The target was the flagellar secretion chaperone FliS from Halanaerobiales.

Target sequence: MTNYKASEQYAQTKIQTASGGDLVVMLYQGCIKFMRLAKKSMEEDNIHNTNEYLIRSQDIIMELLTTLDGEKGGEVATNLAALYEYMYRELIQANMKKDPEKIDQVESMMLELLEAWKEAVKQDRKENGRDRLDVMTGGR

Starting binder sequence: MSDYERPLDRLEKSIDKIAKARGVDSPEEIKELKVELFVQLLEIKLEQIRSKNSLKRALDLLKSAFGGDDPLFKAIVKAFNDDDDDDDDDD

Backbone model:
């Protein structure tokens, strides 16, 4: 019998692995969720909800942009910042023109970046050694 | 310009330039390099979030998207609150 309940052990593991990487991943997932809700609202001709969900998507993109450090992150960070600015402007245009194809384009780029961030989070956990041990023990 | 030349391609091109400078040319090694670069960006981003005091804004956005009862959201809130308490523990 362990000294801790299974729920407490689970919470401790989640706290140690729930990091800034998970914050970034969830921000991407939230932005994608709002963009999908905006497209659905456009199909329903619901102008209020379209505007609301697109503004929430834009707020997430702005948060992603303003927490980049282009000087420390170099050309990759600078190009990522430019990509976030492009997405922000495209969502403004999508709302003004009620154009779901522009939302589709931004969503596609967000999904590609999301996969890159997910891989970075996995790698960060492996550098701490915990996920490697789980994989090596197999079938658990 | 922006429509027919994908802005994501400019990001990938900058990664390819770093790969070429390091002598990395296999697709698998380039993928590993991209992951490494994003890990470095992640570490820098975490420092910016703390120093700009922007964590509350990010958490409010997540709460808006997923609700305050989401287990991963709660775990993230817990992780950053514990980090705030650690400044005094080493002294």
């Amino acid at each position: 019998m362990t000294n801790y309940k299974a729920s407490e052990q689970y919470a401790q593991t989640k706290i140690q692995t729930a990091s800034g990487g998970d914050l970034v991943v969830m921000l991407y997932q939230g932005c994608i969720k709002f963009m999908r809700l905006a497209k659905k609202s456009m199909e329903e001709d619901n102008i209020h909800n379209t505007n609301e969900y697109l503004i929430r998507s834009q707020d997430i993109i702005m948060e992603l942009l303003t927490t980049l450090d282009g000087e420390k992150g170099g050309e990759v960070a600078t190009n990522l910042a430019a990509l976030y600015e492009y997405m922000y402007r495209e969502l403004i245009q999508a709302n003004m023109k009620k154009d779901p194809e522009k939302i589709d384009q931004v969503e596609s780029m967000m999904l590609e970046l999301l996969e890159a961030w997910k891989e970075a989070v996995k790698q960060d956990r492996k550098e701490n050694g915990r996920d490697r041990l789980d994989v090596m023990t197999g079938g658990r | 310009m922006s429509d027919y030349e994908r802005p994501l391609d400019r990001l990938e091109k900058s990664i390819d330039k770093i790969a070429k400078a390091r002598g990395v040319d296999s697709p698998e090694e380039i993928k590993e390099l991209k992951v490494e670069l994003f890990v470095q960006l992640l570490e820098i981003k975490l420092e910016q979030i703390r120093s700009k005091n922007s964590l509350k804004r990010a958490l409010d956005l997540l709460k808006s998207a997923f609700g305050g009862d989401d287990p991963l959201f709660k775990a993230i809130v817990k992780a950053f609150n514990d980090d705030d308490d650690d400044d005094d523990d080493d002294d």

All structures and binding effects described here were inferred by computation, not observed in experiments.

Step 1 made I76W in the starting binder's helix 4, where isoleucine lay against target D22, L23 and M26. The substitution was predicted to weaken binding greatly. Tryptophan retained only target L23, which binder F80 lost, suggesting that the large ring disturbed a close fit.

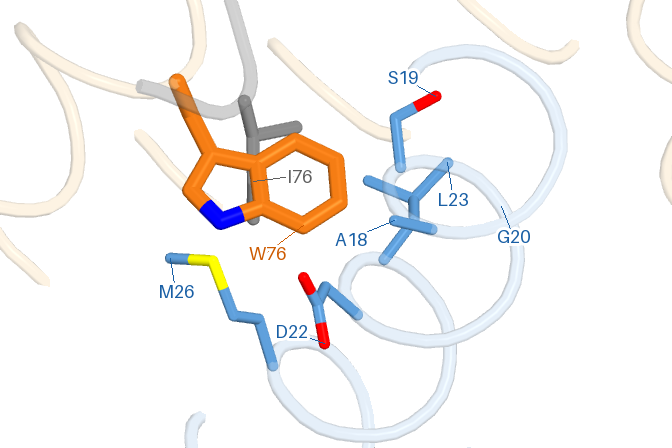
I76W near target D22, L23 and M26, with the old binder superimposed on the new pose, the old side chain gray, the new one orange and target residues blue. Here and below, any dashes link polar atoms that lie close in one sampled model; the discussion ignores those that don't recur across predictions.

Step 2 combined L41F/A75G. In binder helix 2, L41 touched target A77 and W117, while A75 in helix 4 grazed target A18. Predicted binding weakened. Phenylalanine additionally reached target G73, V76 and L80, but glycine made no stable contact, and binder K45 and Q48 lost hydrogen bonds to target L64 and D69. The ring may have displaced helix 2, or glycine may have loosened helix 4.

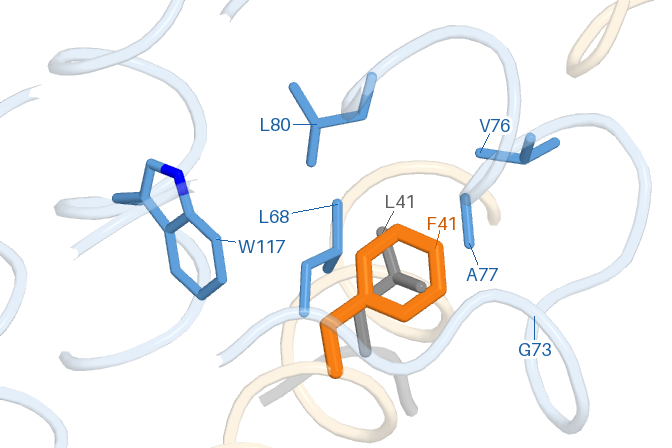
L41F beside target G73, V76, A77, L80 and W117.

Step 3 tested K17Y/L42F. K17 in binder helix 1 formed a salt bridge with target E75, and L42 in helix 2 rested on target G21 and W117. The pair was predicted to weaken binding sharply. Tyrosine had no lasting target contact, while phenylalanine added target G20 and V24. The missing charge pair, crowding by the ring, or both could have been responsible.

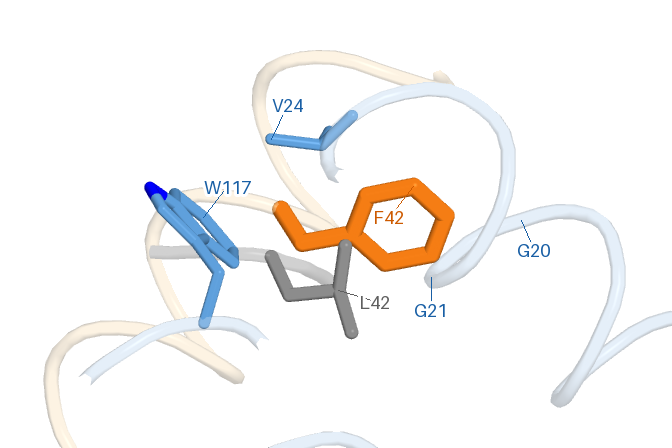
L42F with target G20, G21, V24 and W117.

Step 4 introduced L61M/A79V. L61 in binder helix 3 contacted target D59, I60 and E63, and A79 in helix 4 only brushed target I15 and A18. Together they were predicted to strengthen binding, and the variant became the current lead. Methionine extended to target L27, and valine settled against target A18. Either modest gain in nonpolar packing might explain the result.

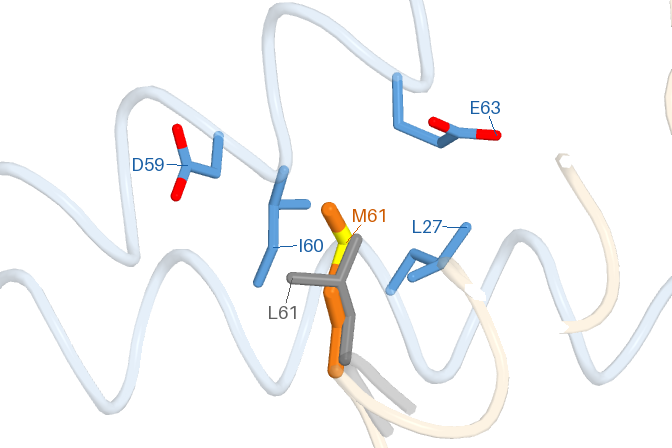
L61M among target L27, D59, I60 and E63.

Step 5 made E43R in binder helix 2, where glutamate sat near the similarly negative target D124. Binding was predicted to strengthen, and the substitution joined the current lead. Arginine formed salt bridges with target D124 and E127, probably turning repulsion at this acidic patch into attraction.

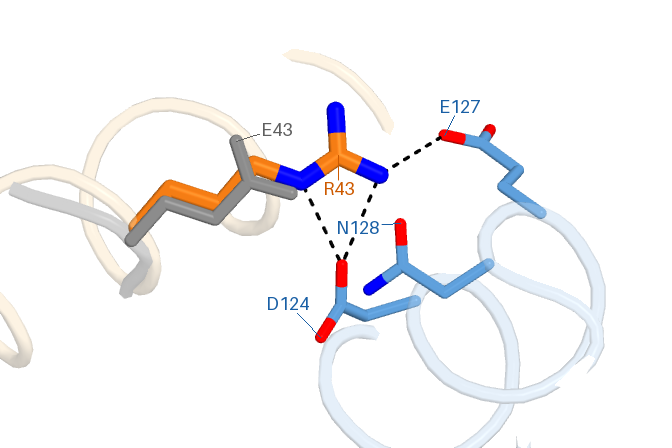
E43R near target D124, E127 and N128.

Step 6 examined L72N in binder helix 4, replacing a leucine that touched target K14 and M26. Predicted binding was essentially unchanged, so the current lead stood. Asparagine kept target M26 and exchanged K14 for I15, suggesting that this position did not require a hydrophobic side chain.

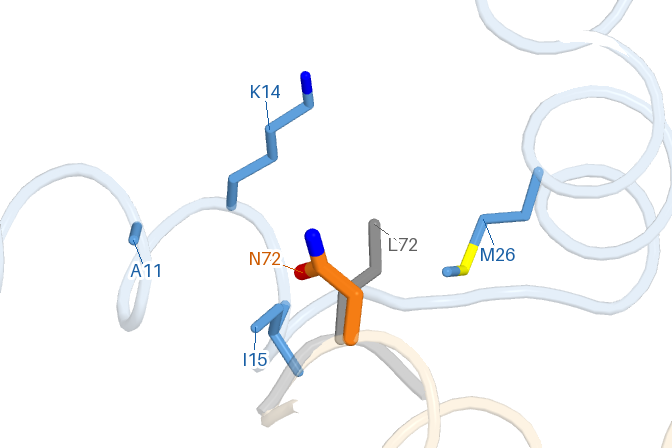
L72N with target K14, I15 and M26.

Step 7 placed I15D in binder helix 1, at a residue with only marginal contact to target V76. This was predicted to weaken binding. Aspartate was equally peripheral, but binder L11 lost target L80. A charge here may have unsettled the binder's own packing and shifted the helix.

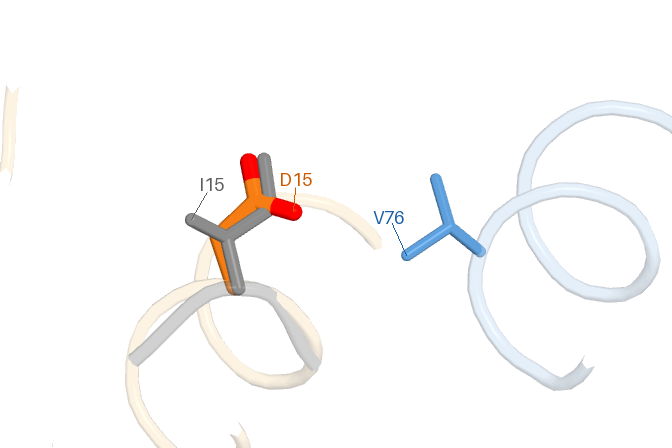
I15D beside target V76.

Step 8 paired L8P/V35I. L8 in binder helix 1 lay against target E112, and V35 in helix 2 against target E119 and Q123. Neither stronger nor weaker binding was predicted, and the pair was not retained. Proline touched target L83 and M109 instead, while isoleucine preserved valine's contacts. Proline was perhaps tolerated because a helix's first turn needs no backbone amide hydrogen bond from it.

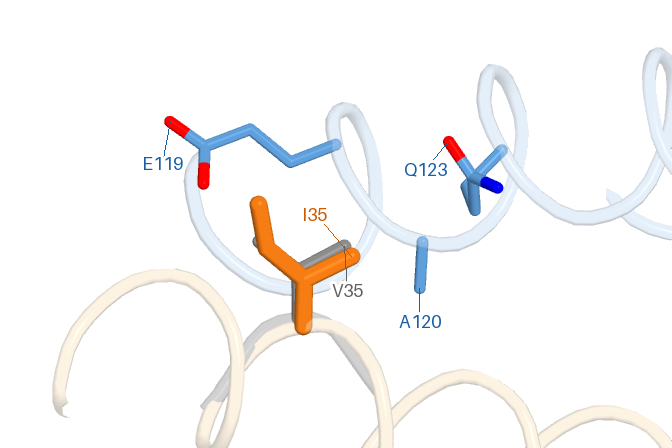
V35I near target E119, A120 and Q123.

Step 9 applied L42Y/I49L/F80T. In binder helix 2, L42 contacted target G21, V24, W117, V121 and D124, and I49 contacted target L23 and T67. F80 in helix 4 covered target G20 and L23. The prediction was for much weaker binding. Tyrosine hydrogen-bonded to target D124 but lost V24, leucine lost target T67, and threonine no longer held the target. The new bond apparently could not offset the lost packing.

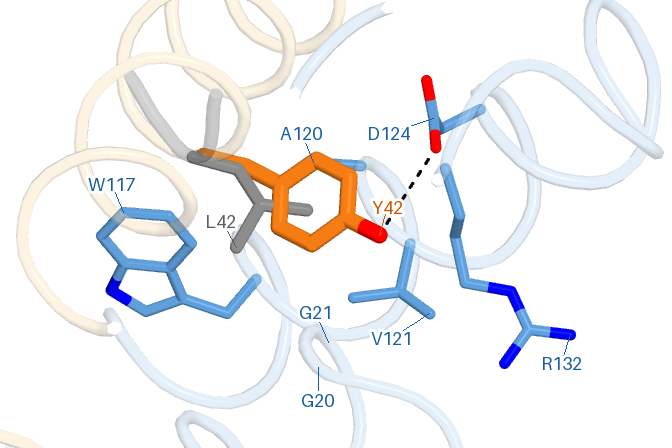
L42Y with target G21, W117, V121 and D124.

Step 10 tested R10P/L46I. R10 in binder helix 1 touched target N79, and L46 in helix 2 lay over target G20 and G21. Predicted binding held level, leaving the current lead in place. The proline backbone hydrogen-bonded to target N79, and binder P7 and L8 gained contacts with target M109, L83 and L113, while isoleucine lost target G21. Gains and losses may have cancelled.

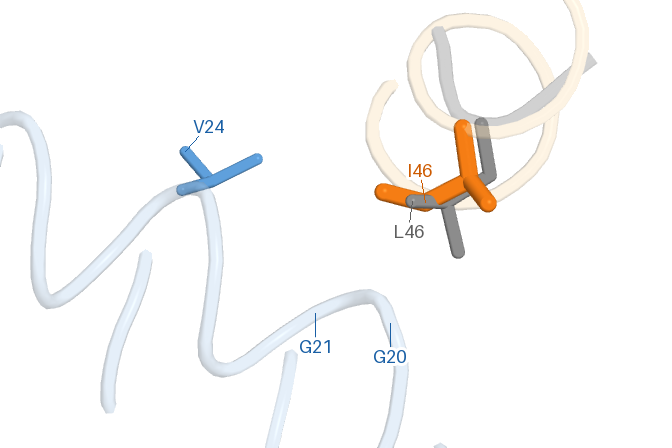
L46I beside target G20, G21 and V24.

Step 11 combined R43Q/L46Y/M61Q. Binder R43 paired with target D124 and E127, binder L46 covered target G20 and G21, and binder M61 touched target L27, D59, I60 and E63. These changes were predicted to weaken binding substantially. Q43 offered only a hydrogen bond to target D124, Y46 shifted to target S19 and G20, and Q61 kept only target I60. Losses of charge pairing and nonpolar packing probably added up, although their shares could not be separated.

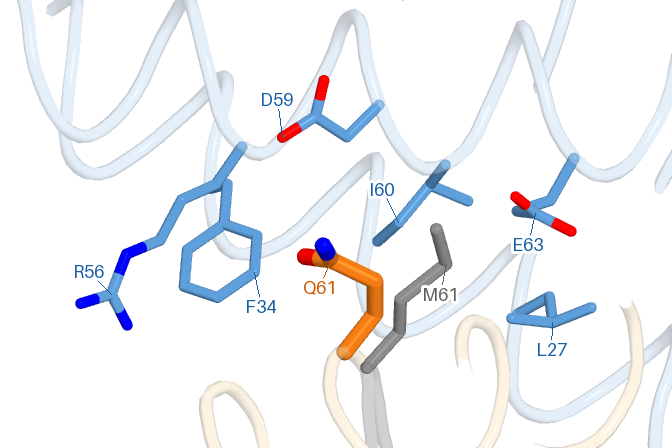
M61Q among target L27, D59, I60 and E63.

Step 12 introduced L46F/A58D/F80Y. Binder L46 sat on target G20 and G21, A58 in helix 3 on target L23 and L27, and binder F80 on target G20 and L23. A large loss of binding was predicted. Phenylalanine kept only target G20, and tyrosine traded the former packing for a hydrogen bond to that glycine's backbone. Aspartate put a negative charge against the target leucines and near target E63, a plausible but unisolated penalty.

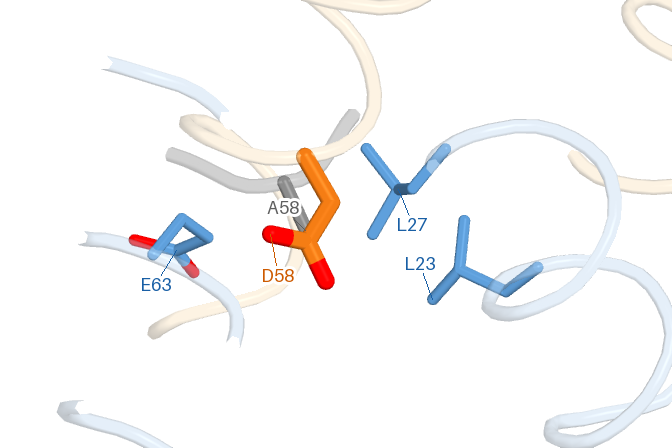
A58D with target L23, L27 and E63.

Step 13 made D3M in the binder's N-terminal loop, which had no stable target contact at this position. No appreciable change in binding was predicted, and the current lead was kept. Methionine also stayed clear of the target, consistent with a position outside the interface.

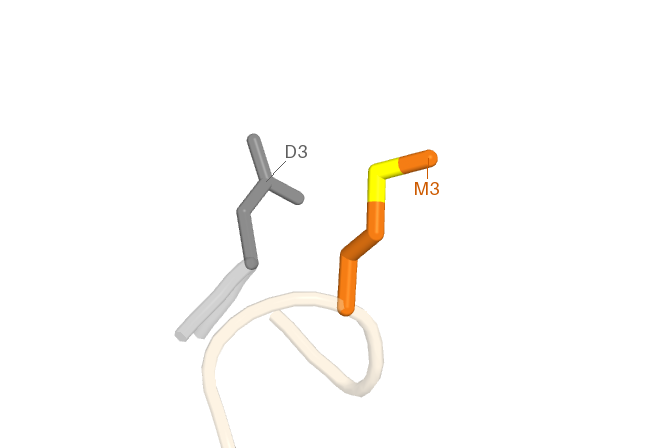
D3M, with no target residue close enough to be drawn.

Step 14 tried L62V in binder helix 3, where leucine contacted target L23, M26 and L27. Predicted binding stayed about the same, and valine was not adopted. It lost target L23 but kept M26 and L27, so a shorter hydrophobic side chain appeared sufficient.

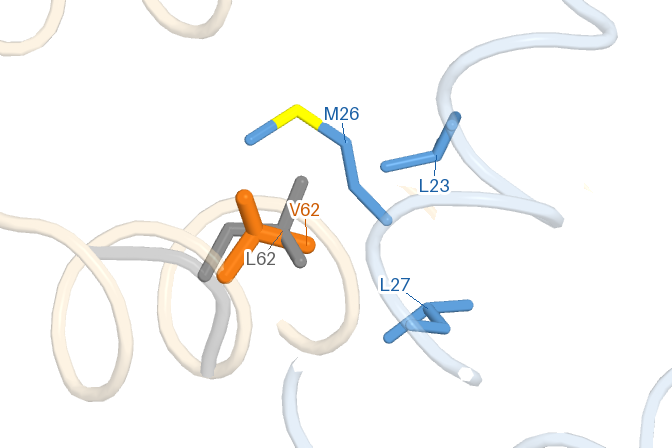
L62V against target L23, M26 and L27.

Step 15 applied L55Y/F73P/F80L. L55 in binder helix 3 grazed target L23. In helix 4, F73 grazed target M26 and F80 rested on target G20 and L23. The combination was predicted to weaken binding severely. Tyrosine packed against target L23, but neither proline nor the new leucine maintained target contact. Proline may have distorted helix 4, and the smaller residue at 80 probably left a gap.

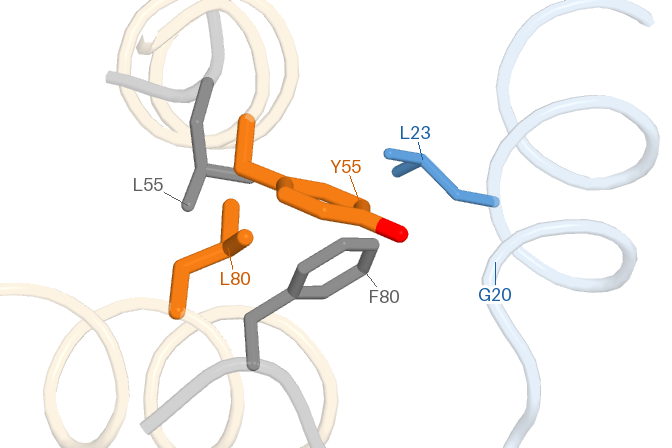
F80L/L55Y near target G20 and L23.

Step 16 examined S54R in binder helix 3, where serine just reached target E63 and T67. The predicted effect on binding was negligible, and the current lead remained. Arginine packed against both and formed a salt bridge with target E63. That acid already had a partner in binder R57, which may have limited the benefit.

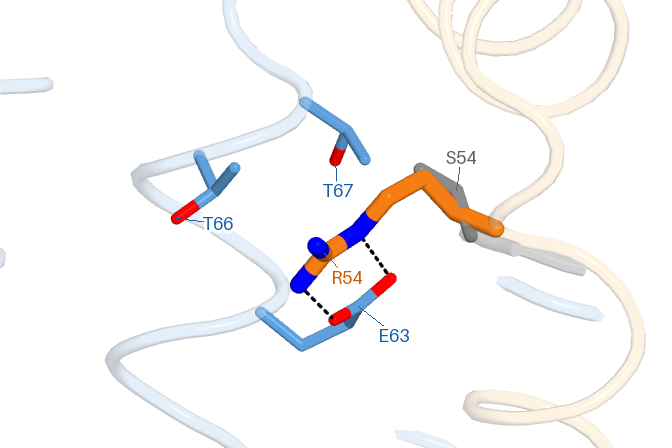
S54R with target E63, T66 and T67.

Step 17 made Q48N in binder helix 2, where glutamine touched target T67 and hydrogen-bonded to target D69. This left predicted binding much as before and was not carried forward. The shorter amide kept the hydrogen bond but lost target T67, suggesting that this packing contributed little.

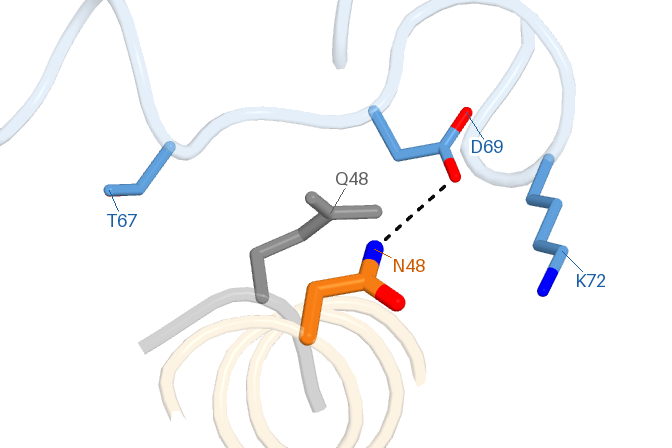
Q48N beside target T67, D69 and K72.

Step 18 repeated I76W on the current lead, whose isoleucine still contacted target D22, L23 and M26. Binding was again predicted to weaken greatly. Tryptophan kept target L23 but turned toward I15, S19 and G20, while binder L42, K45 and L46 lost contacts. As in step 1, the ring seemed too bulky for the site.

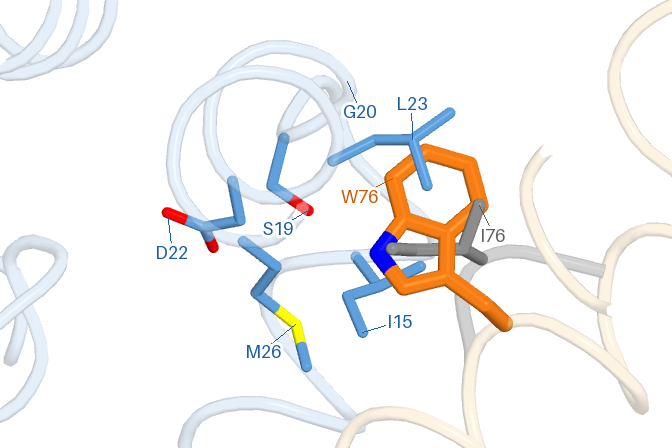
I76W among target I15, S19, G20, D22, L23 and M26.

Step 19 combined D3M/R10P/K45V. Binder D3 lay away from the target, and binder R10 touched target N79. K45 in helix 2 packed against target V24 and W117 and hydrogen-bonded to target T67 and the L64 backbone. The set was predicted to strengthen binding and became the current lead. Methionine remained uninvolved, proline reproduced the helix 1 contacts of step 10, and valine only skimmed target V24, T67, L68 and W117. Removing a charge from largely nonpolar surroundings may have outweighed the lost hydrogen bonds. However, K45V was never tested alone, and R10P could have contributed once separated from L46I.

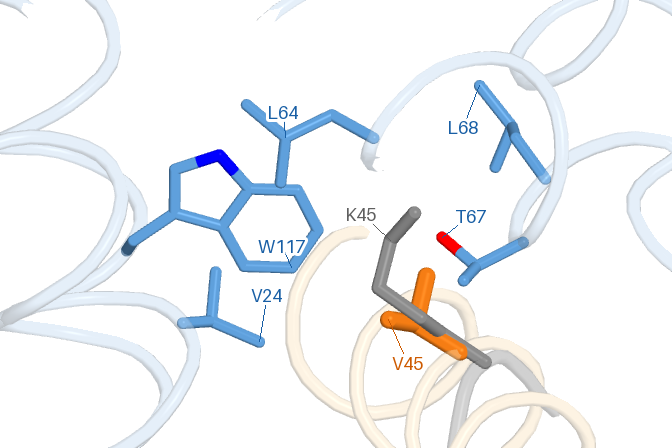
K45V with target V24, L64, T67, L68 and W117.

The best design overall carried D3M/R10P/E43R/K45V/L61M/A79V. It was predicted to bind much more strongly than the starting binder, with a confidently modelled interface.

Final binder sequence: MSMYERPLDPLEKSIDKIAKARGVDSPEEIKELKVELFVQLLRIVLEQIRSKNSLKRALDMLKSAFGGDDPLFKAIVKVFNDDDDDDDDDD

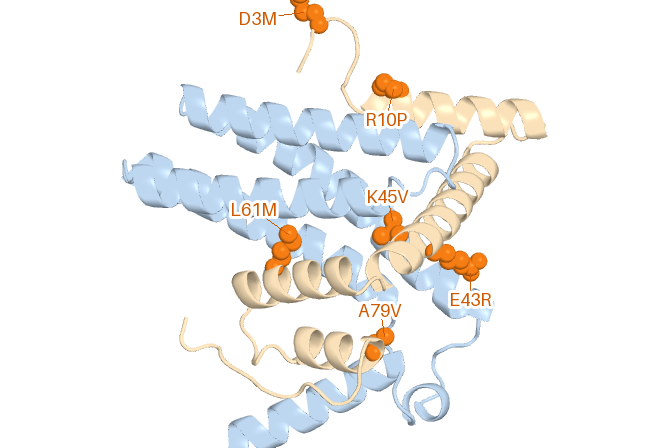
The whole final complex, with the target pale blue, the binder pale orange and side chains differing from the start shown as orange spheres.

Overall, the predictions favored closely fitting nonpolar side chains over target G20, G21, L23, M26, L27 and W117. Binder F38, L41, L42, L46 and I49 supplied these from helix 2, A58, M61, L62 and F66 from helix 3, and I76 and F80 from helix 4. Binder L8 and L11 covered a further patch around target V76, L80 and L83. Among charged positions, the clearest preference was for arginine at binder 43, facing target D124 and E127, while binder K17 and R57 paired with target E75 and E63. Proline at binder 10, methionine at 61 and valine at 45 and 79 were favored only as parts of combinations.

The predictions argued most directly against tryptophan at binder 76 and aspartate at 15. Aromatic rings at 41, 42 or 46, aspartate at 58, loss of K17 and every replacement of F80 also accompanied weaker predicted binding, though always alongside other substitutions. Binder positions 3, 48, 54, 62 and 72 tolerated the alternatives tried, and an added hydrogen bond or salt bridge did not by itself ensure a predicted gain.